The target is a DUF985 domain-containing protein from Cyanophyceae.

Target sequence: MPGHGPKGVQPPSAEQVIAWLGLEPHRTCGRVAESFVAREIPGGTLYFLASPDRGIQLHRIRHDQVYHHHLGDPLQVLLLSPEGHASIAQVGSDLASGERPQLAIPGGTFHAGRVAPGGSFGYALLGTAVWGRVMPEEVERMELEVLGQSFPQAASLLKVFAST

Starting minibinder sequence: QEISDEVRAAAREVAREEREKTDEDYFLAIAKFEGPDGREYLGVVVYDGDDDDDDDNFTIFQIRRLR

Predicted complex (target, then binder):
Amino acid sequence: MPGHGPKGVQPPSAEQVIAWLGLEPHRTCGRVAESFVAREIPGGTLYFLASPDRGIQLHRIRHDQVYHHHLGDPLQVLLLSPEGHASIAQVGSDLASGERPQLAIPGGTFHAGRVAPGGSFGYALLGTAVWGRVMPEEVERMELEVLGQSFPQAASLLKVFAST
Amino acid sequence: QEISDEVRAAAREVAREEREKTDEDYFLAIAKFEGPDGREYLGVVVYDGDDDDDDDNFTIFQIRRLR
Repeated sequence: MPGHGPKGVQPPSAEQVIAWLGLEPHRTCGRVAESFVAREIPGGTLYFLASPDRGIQLHRIRHDQVYHHHLGDPLQVLLLSPEGHASIAQVGSDLASGERPQLAIPGGTFHAGRVAPGGSFGYALLGTAVWGRVMPEEVERMELEVLGQSFPQAASLLKVFAST
Repeated sequence: QEISDEVRAAAREVAREEREKTDEDYFLAIAKFEGPDGREYLGVVVYDGDDDDDDDNFTIFQIRRLR
């Protein structure tokens, strides 16, 4: 039965979280709301929510950022560095399972995210802190076939992350 | 990287167990497992094939020791 949480507490639904935080559909990052915009030094934070039908689409920005897990299932993140390295991180709260609640994503790193399947929440609510102001035209996308040629070791993973 | 063949075999075994829960053509398992050395690992294994009895269809992308 969905909703069987330990100790009788029911986890909030995605719809409740979206309503409480005022999250809006976003082209690459599921549903988003800015939470802080710095004035003196460019940067800020935002909330974003990923779901199985609306993951984090493959992209990069030039600024450094740090993902923070706040609530829900872990987010699985594929990272493709400009140096040619590929890796997977689980951003979440289950430390014993190797999940970590923060993930640094250096500027220039292509990344994609999906909610870990089979979890009890059905979504992942995160925040990101960004060391810079990101204008929409600065979000760089790339064709999967092009990235697959540069990262042949990750070609099958790219297909997994592209399907949501 | 000093991950033994025995630990790699264990990673594929746990990925096969996770694969049995789905019919997807491209399947990603991220799973904790105990190696034959008694240590805990986190494996990232991709299944990409048509025969989940074939170990060659399970590609180890990443293994990390947890403890």

All structures and outcomes here are computed predictions, and none has been confirmed by experiment.

## Mutant 1: K32R

What happens when K32, on the binder's first strand, becomes arginine?

The mutant is predicted to bind worse than the starting design, which remains the reference, meaning the best design so far. Lysine and arginine both form a hydrogen bond to the backbone of target A96. With the charge and the bond both preserved, the contacts do not explain the loss.

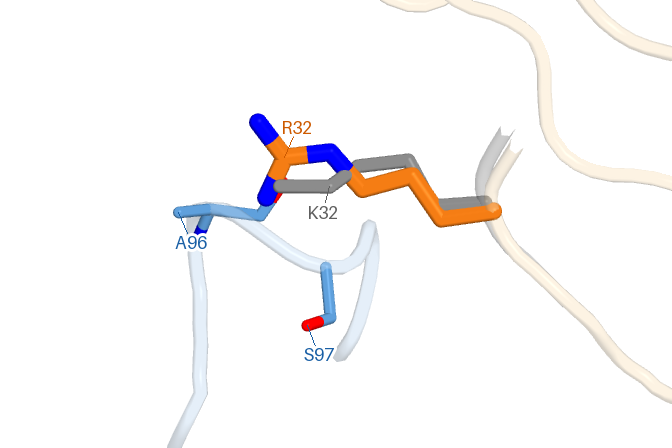
K32R beside target A96 and S97, with the old side chain in gray, the new one in orange and target residues in blue. Dashes in these pictures mark polar contacts in a single prediction; a bond that most other predictions lack is treated as absent in the text.

## Mutant 2: E17R

Does reversing a charge on the binder's helix with E17R matter?

Predicted affinity rises, and E17R becomes part of the reference. Neither side chain makes a lasting contact with the target, and elsewhere binder F61 loses its packing against target A154. The new charge might act through the binder's fold or through longer-range electrostatics, but no direct contact accounts for the gain.

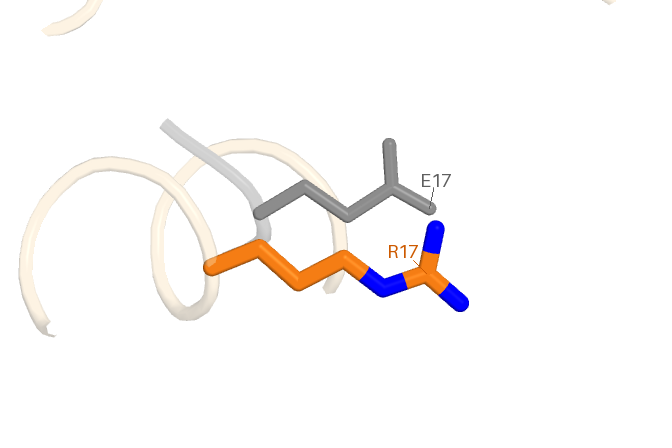
E17R, with no target residue near enough to be drawn.

## Mutant 3: L28R and D50V

How does the binder respond to L28R on the first strand together with D50V in a loop?

The pair is predicted to be strongly deleterious and is dropped. In the reference, L28 rests against target R114, L157, V160 and F161, while D50 only grazes target K159. The mutant cannot be placed reliably on the target, so its contacts are unknown. Arginine probably suits this site poorly, bringing a positive charge to a hydrophobic patch beside another arginine, although D50V may share the blame.

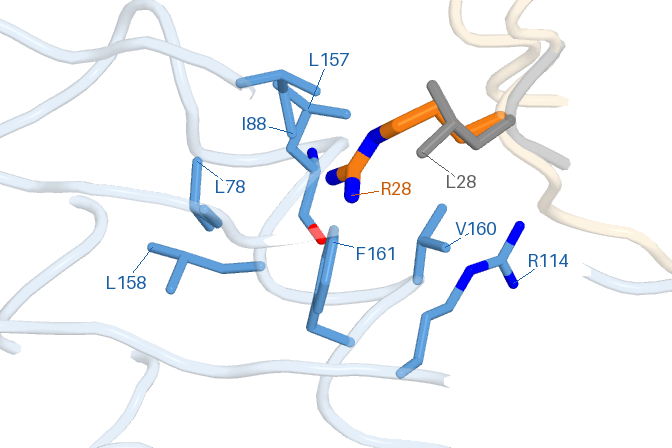
L28R laid onto the reference pose, among target residues including R114, L157, V160 and F161.

## Mutant 4: D5P and Q62E

What follows from combining D5P in the helix with Q62E on the third strand?

This mutant comes out ahead in the prediction, and both mutations are carried forward. Position 5 has no stable target contact before or after. Q62 packs against target I88 and hydrogen bonds to its backbone, whereas E62 just brushes it. Binder F61 also loses its contact with target Q153, and binder R64 loses both its bond to the backbone of target G98 and its closeness to target R100.

Less repulsion between those arginines could help, as could a proline near the start of a helix, but neither mutation is tested alone.

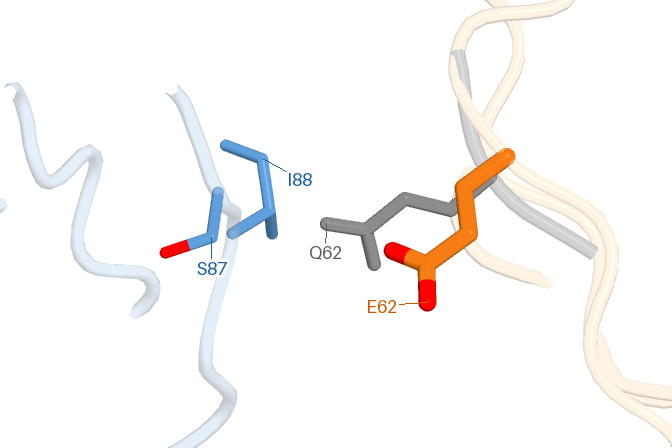
Q62E beside target S87 and I88.

## Mutant 5: V44W and F61N

What is the effect of enlarging one strand residue with V44W while making another polar with F61N?

Predicted affinity falls steeply, so the reference stands. V44 normally lies against target I88, and the ring of F61 covers target A86, S87, I88 and L157. No trustworthy binding arrangement emerges for the mutant. Asparagine likely cannot replace that broad nonpolar surface, and tryptophan may crowd the space over I88. Either or both could be responsible.

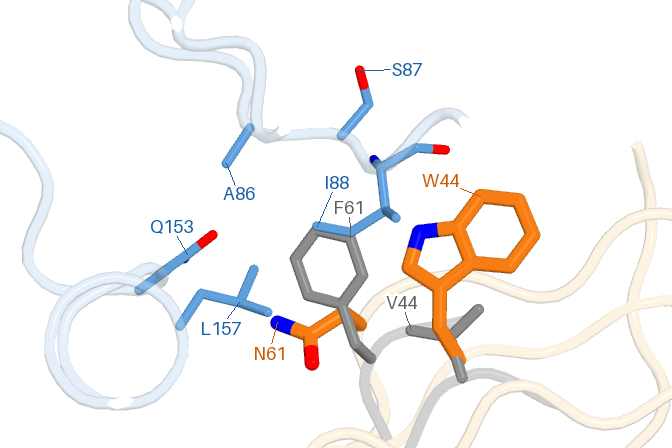
F61N and V44W with target A86, S87, I88, Q153 and L157.

## Mutant 6: F27L and D50L

How do two new leucines fare, F27L on the first strand and D50L in a loop?

Together they are predicted to destabilize the complex, and neither is kept. Position 27 skims target V160 with either side chain, while D50L gives up a faint contact with target K159. Nearby, binder Y26 stops packing against target V160, and binder D48 loses its salt bridge to K159. The cost may therefore come from disturbing neighbors that do more at the interface.

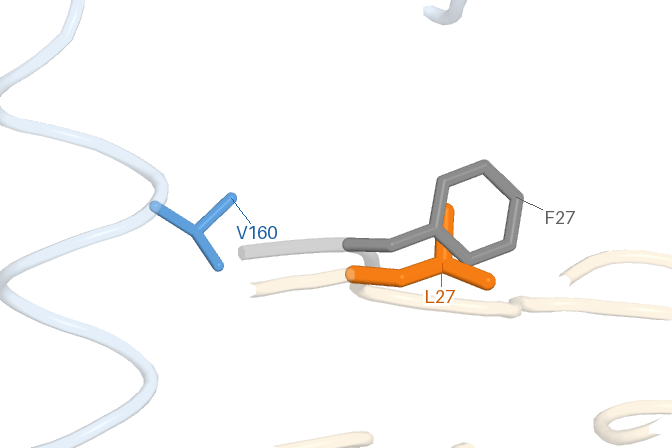
F27L next to target V160.

## Mutant 7: E6A and G49A

What do two alanines do, E6A in the helix and G49A in a loop?

The mutant is predicted to bind better and becomes the reference. Neither position holds a steady contact with the target in either design, but binder D48 gains packing against target K159. Alanine is less flexible than glycine and might steady the loop next to D48; it also suits a helix. The two contributions cannot be separated here.

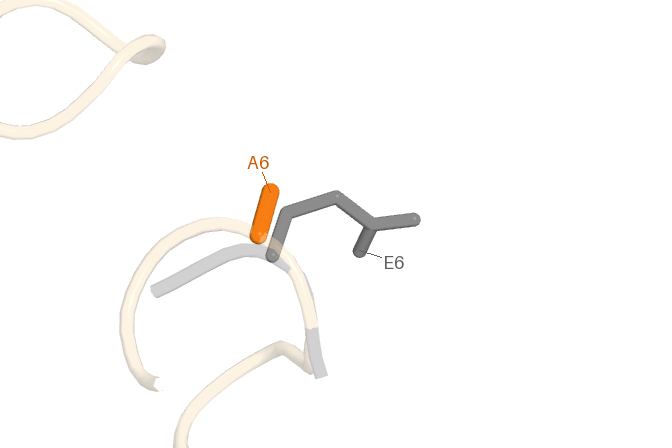
E6A, with no target residue within drawing distance.

## Mutant 8: I30V and L66R

What if I30V shortens a side chain on the first strand while L66R adds a charge to the third?

This pair comes out far behind in the prediction and is discarded. I30 reaches both target Q76 and Q90, but valine, one carbon smaller, keeps only Q90. L66 sits against target S97, whereas arginine makes only glancing contact with target L95 and G98. Thinner packing at two sites plausibly explains the drop, with the share of each unknown.

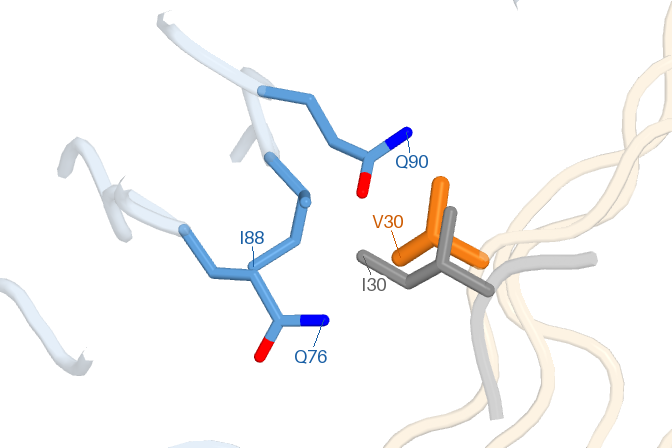
I30V with target Q76, I88 and Q90.

## Mutant 9: D51Y and T59Q

Does the prediction move with D51Y in a loop and T59Q on the third strand?

The combination is predicted to be neutral, leaving the reference as it is. Position 51 does not engage the target as either residue. T59 has no regular partner, while the longer glutamine forms a hydrogen bond to target S156. Such a bond may gain little, since both groups could otherwise bond to water.

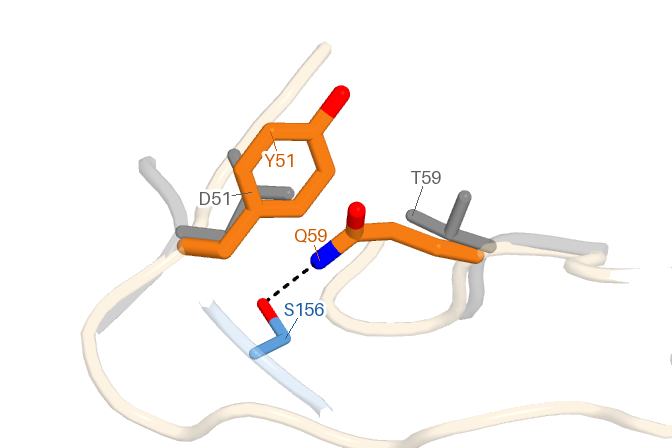
T59Q and D51Y, shown with target S156.

## Mutant 10: V44M

How does a longer, more flexible side chain behave on the second strand in V44M?

Predicted affinity stays about level, and the mutation is not adopted. Methionine packs against target I88 as valine does, and binder L28 now meets I88 too. The site appears to accept either hydrophobic residue, with no clear reward for the extra contact.

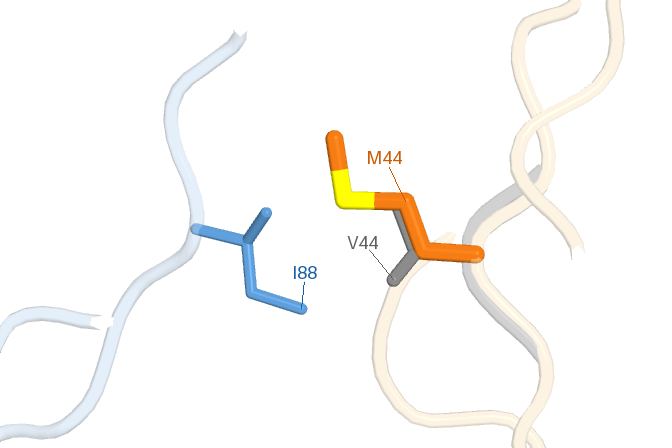
V44M beside target I88.

## Mutant 11: E20A and N57Q

What comes of E20A in the helix paired with N57Q in a loop?

The mutant is predicted to bind about as well as the reference, which is retained. One mutation removes a charge and the other lengthens an amide side chain. Neither position has a persistent target contact before or after, which fits the lack of effect.

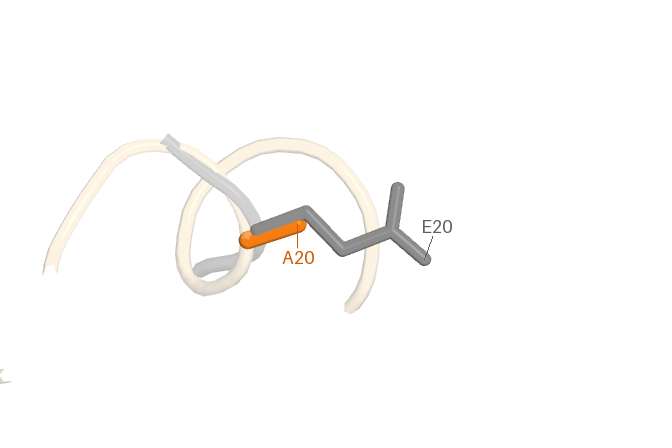
E20A, with no target residue close enough to show.

## Mutant 12: E20A and V44M

Do E20A and V44M behave differently when combined?

They are again predicted to be neutral, and both are left out. Position 20 still has no steady partner, M44 keeps the packing against target I88, and binder L28 again picks up I88. There is no sign that the mutations reinforce each other.

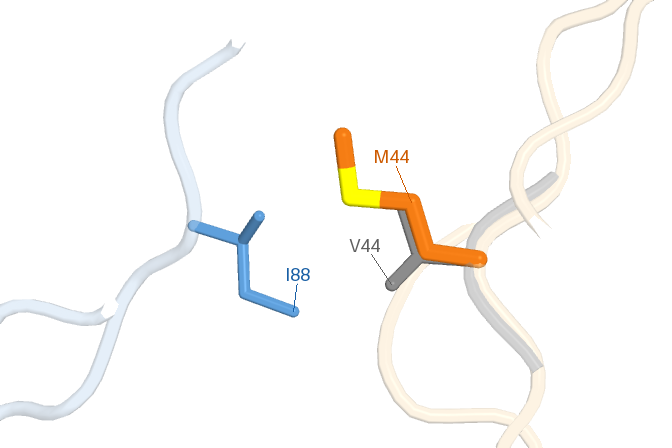
V44M in the double mutant, with target I88.

## Mutant 13: E40T and T59Q

What happens when T59Q is instead paired with E40T on the second strand?

The prediction shows essentially no change, so the reference stays. Neither glutamate nor threonine at position 40 contacts the target consistently. Q59 again supplies a hydrogen bond to target S156 that T59 lacks. In two different pairings, this added bond brings no net predicted benefit.

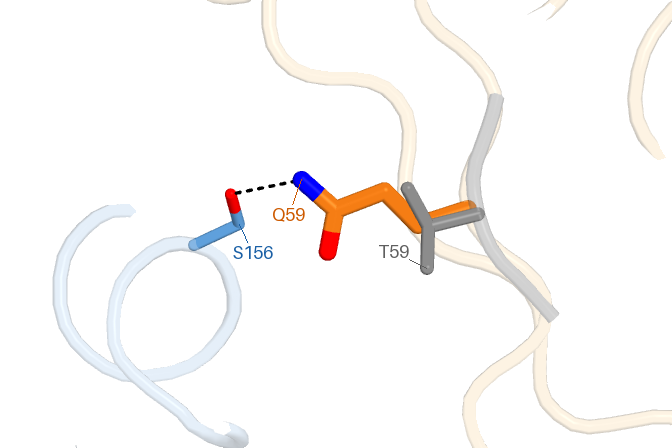
T59Q next to target S156.

## Mutant 14: V44A and D48I

How does the second strand take a smaller residue, V44A, along with a nonpolar one, D48I?

The mutations are predicted to destabilize the complex greatly and are rejected. Alanine hardly reaches target I88, where valine packs. D48 lies against target S156 and K159, with a hydrogen bond to the former and a salt bridge to the latter; isoleucine keeps only the packing against S156.

Other contacts shift as well. Binder L28 trades target V160 for Q76 and I88, binder L66 leaves target S97, and binder E24 gains a salt bridge to target R114. The gains apparently cannot offset the lost packing and polar bonds.

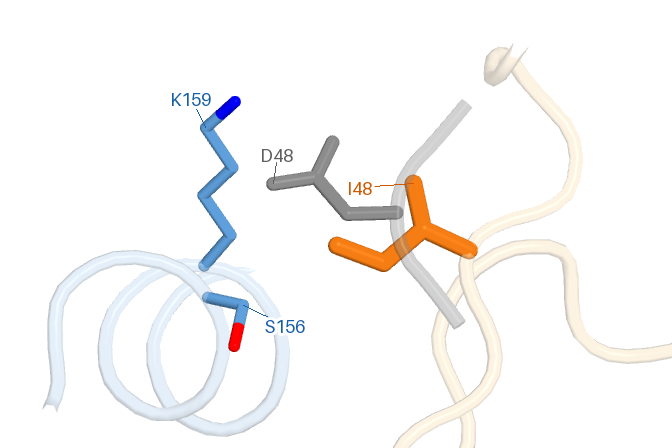
D48I with target S156 and K159.

## Mutant 15: F27D

What does replacing an aromatic ring with an acid do in F27D?

The mutation is predicted to be deleterious, and F27 stays. Its light touch on target V160 gives way to a salt bridge with target R114, and the backbone of binder L28 gains a hydrogen bond to R114. However, binder D48 loses its packing against target K159. Both mutants that replace F27 erode this pairing, suggesting that the ring supports the interface indirectly.

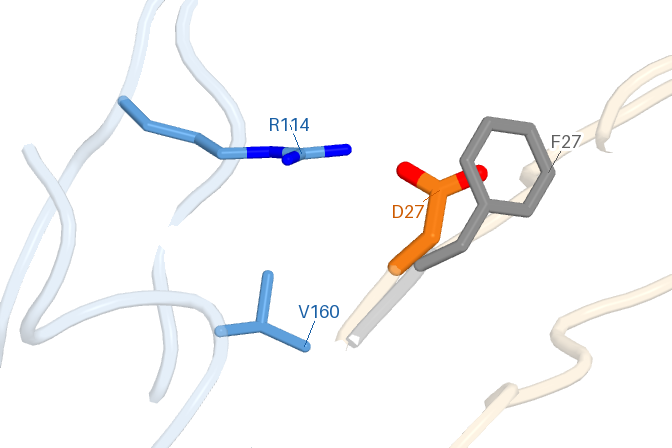
F27D with target R114 and V160.

## Mutant 16: K32S and V46S

What results from two serines, K32S on the first strand and V46S on the second?

The mutant is predicted to bind far worse and is set aside. K32S removes a marginal contact with target A96 and S97. V46 packs against target S156 and L157, which serine scarcely meets, and binder D48 loses its hydrogen bond to S156. A small polar residue probably covers this target helix poorly, though K32S may contribute too.

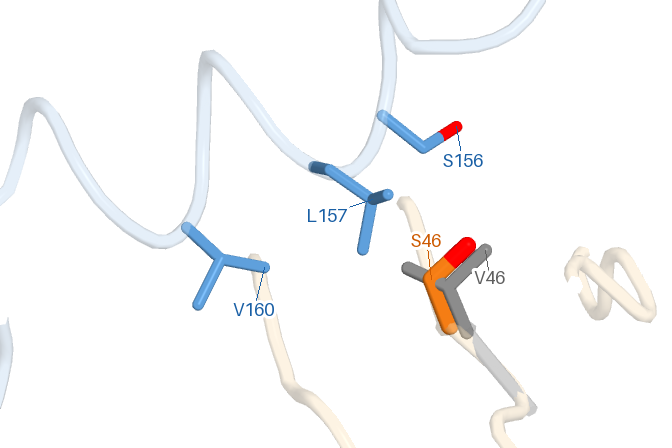
V46S with target S156, L157 and V160.

## The resulting design

The best design is mutant 7, which carries D5P, E6A, E17R, G49A and Q62E and is predicted to bind far better than the start.

Its sequence: QEISPAVRAAAREVARREREKTDEDYFLAIAKFEGPDGREYLGVVVYDADDDDDDDNFTIFEIRRLR

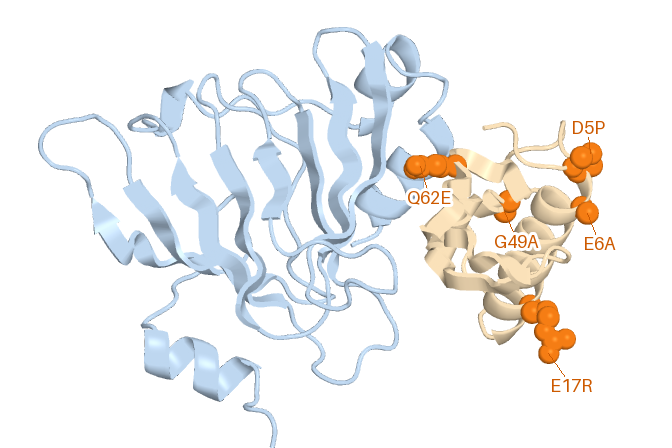
The whole final complex, with the target in pale blue, the binder in pale orange and side chains that differ from the start as orange spheres.

## What this target wants

The predictions favor binder strands that present hydrophobic side chains. L28 meets target L157, V160 and F161, V46 meets target S156 and L157, and aromatic F61 spans target A86 to I88 and L157. Valine or methionine at position 44 covers target I88. Binder Y26 adds packing against target K159 and V160, binder I30 against Q76 and Q90, and binder L66 against S97. The favored polar anchor is binder D48, bonded to target S156 and K159, with binder D50 also forming a salt bridge to K159.

The predictions disfavor shrinking the hydrophobic residues, making them polar or charged, or removing the acid at position 48, although this evidence comes from double mutants. They also favor keeping binder F27 and K32. Extra hydrogen bonds and salt bridges do not reliably help. Every predicted gain leaves the central hydrophobic residues in place and changes positions at the edge of the interface or away from it.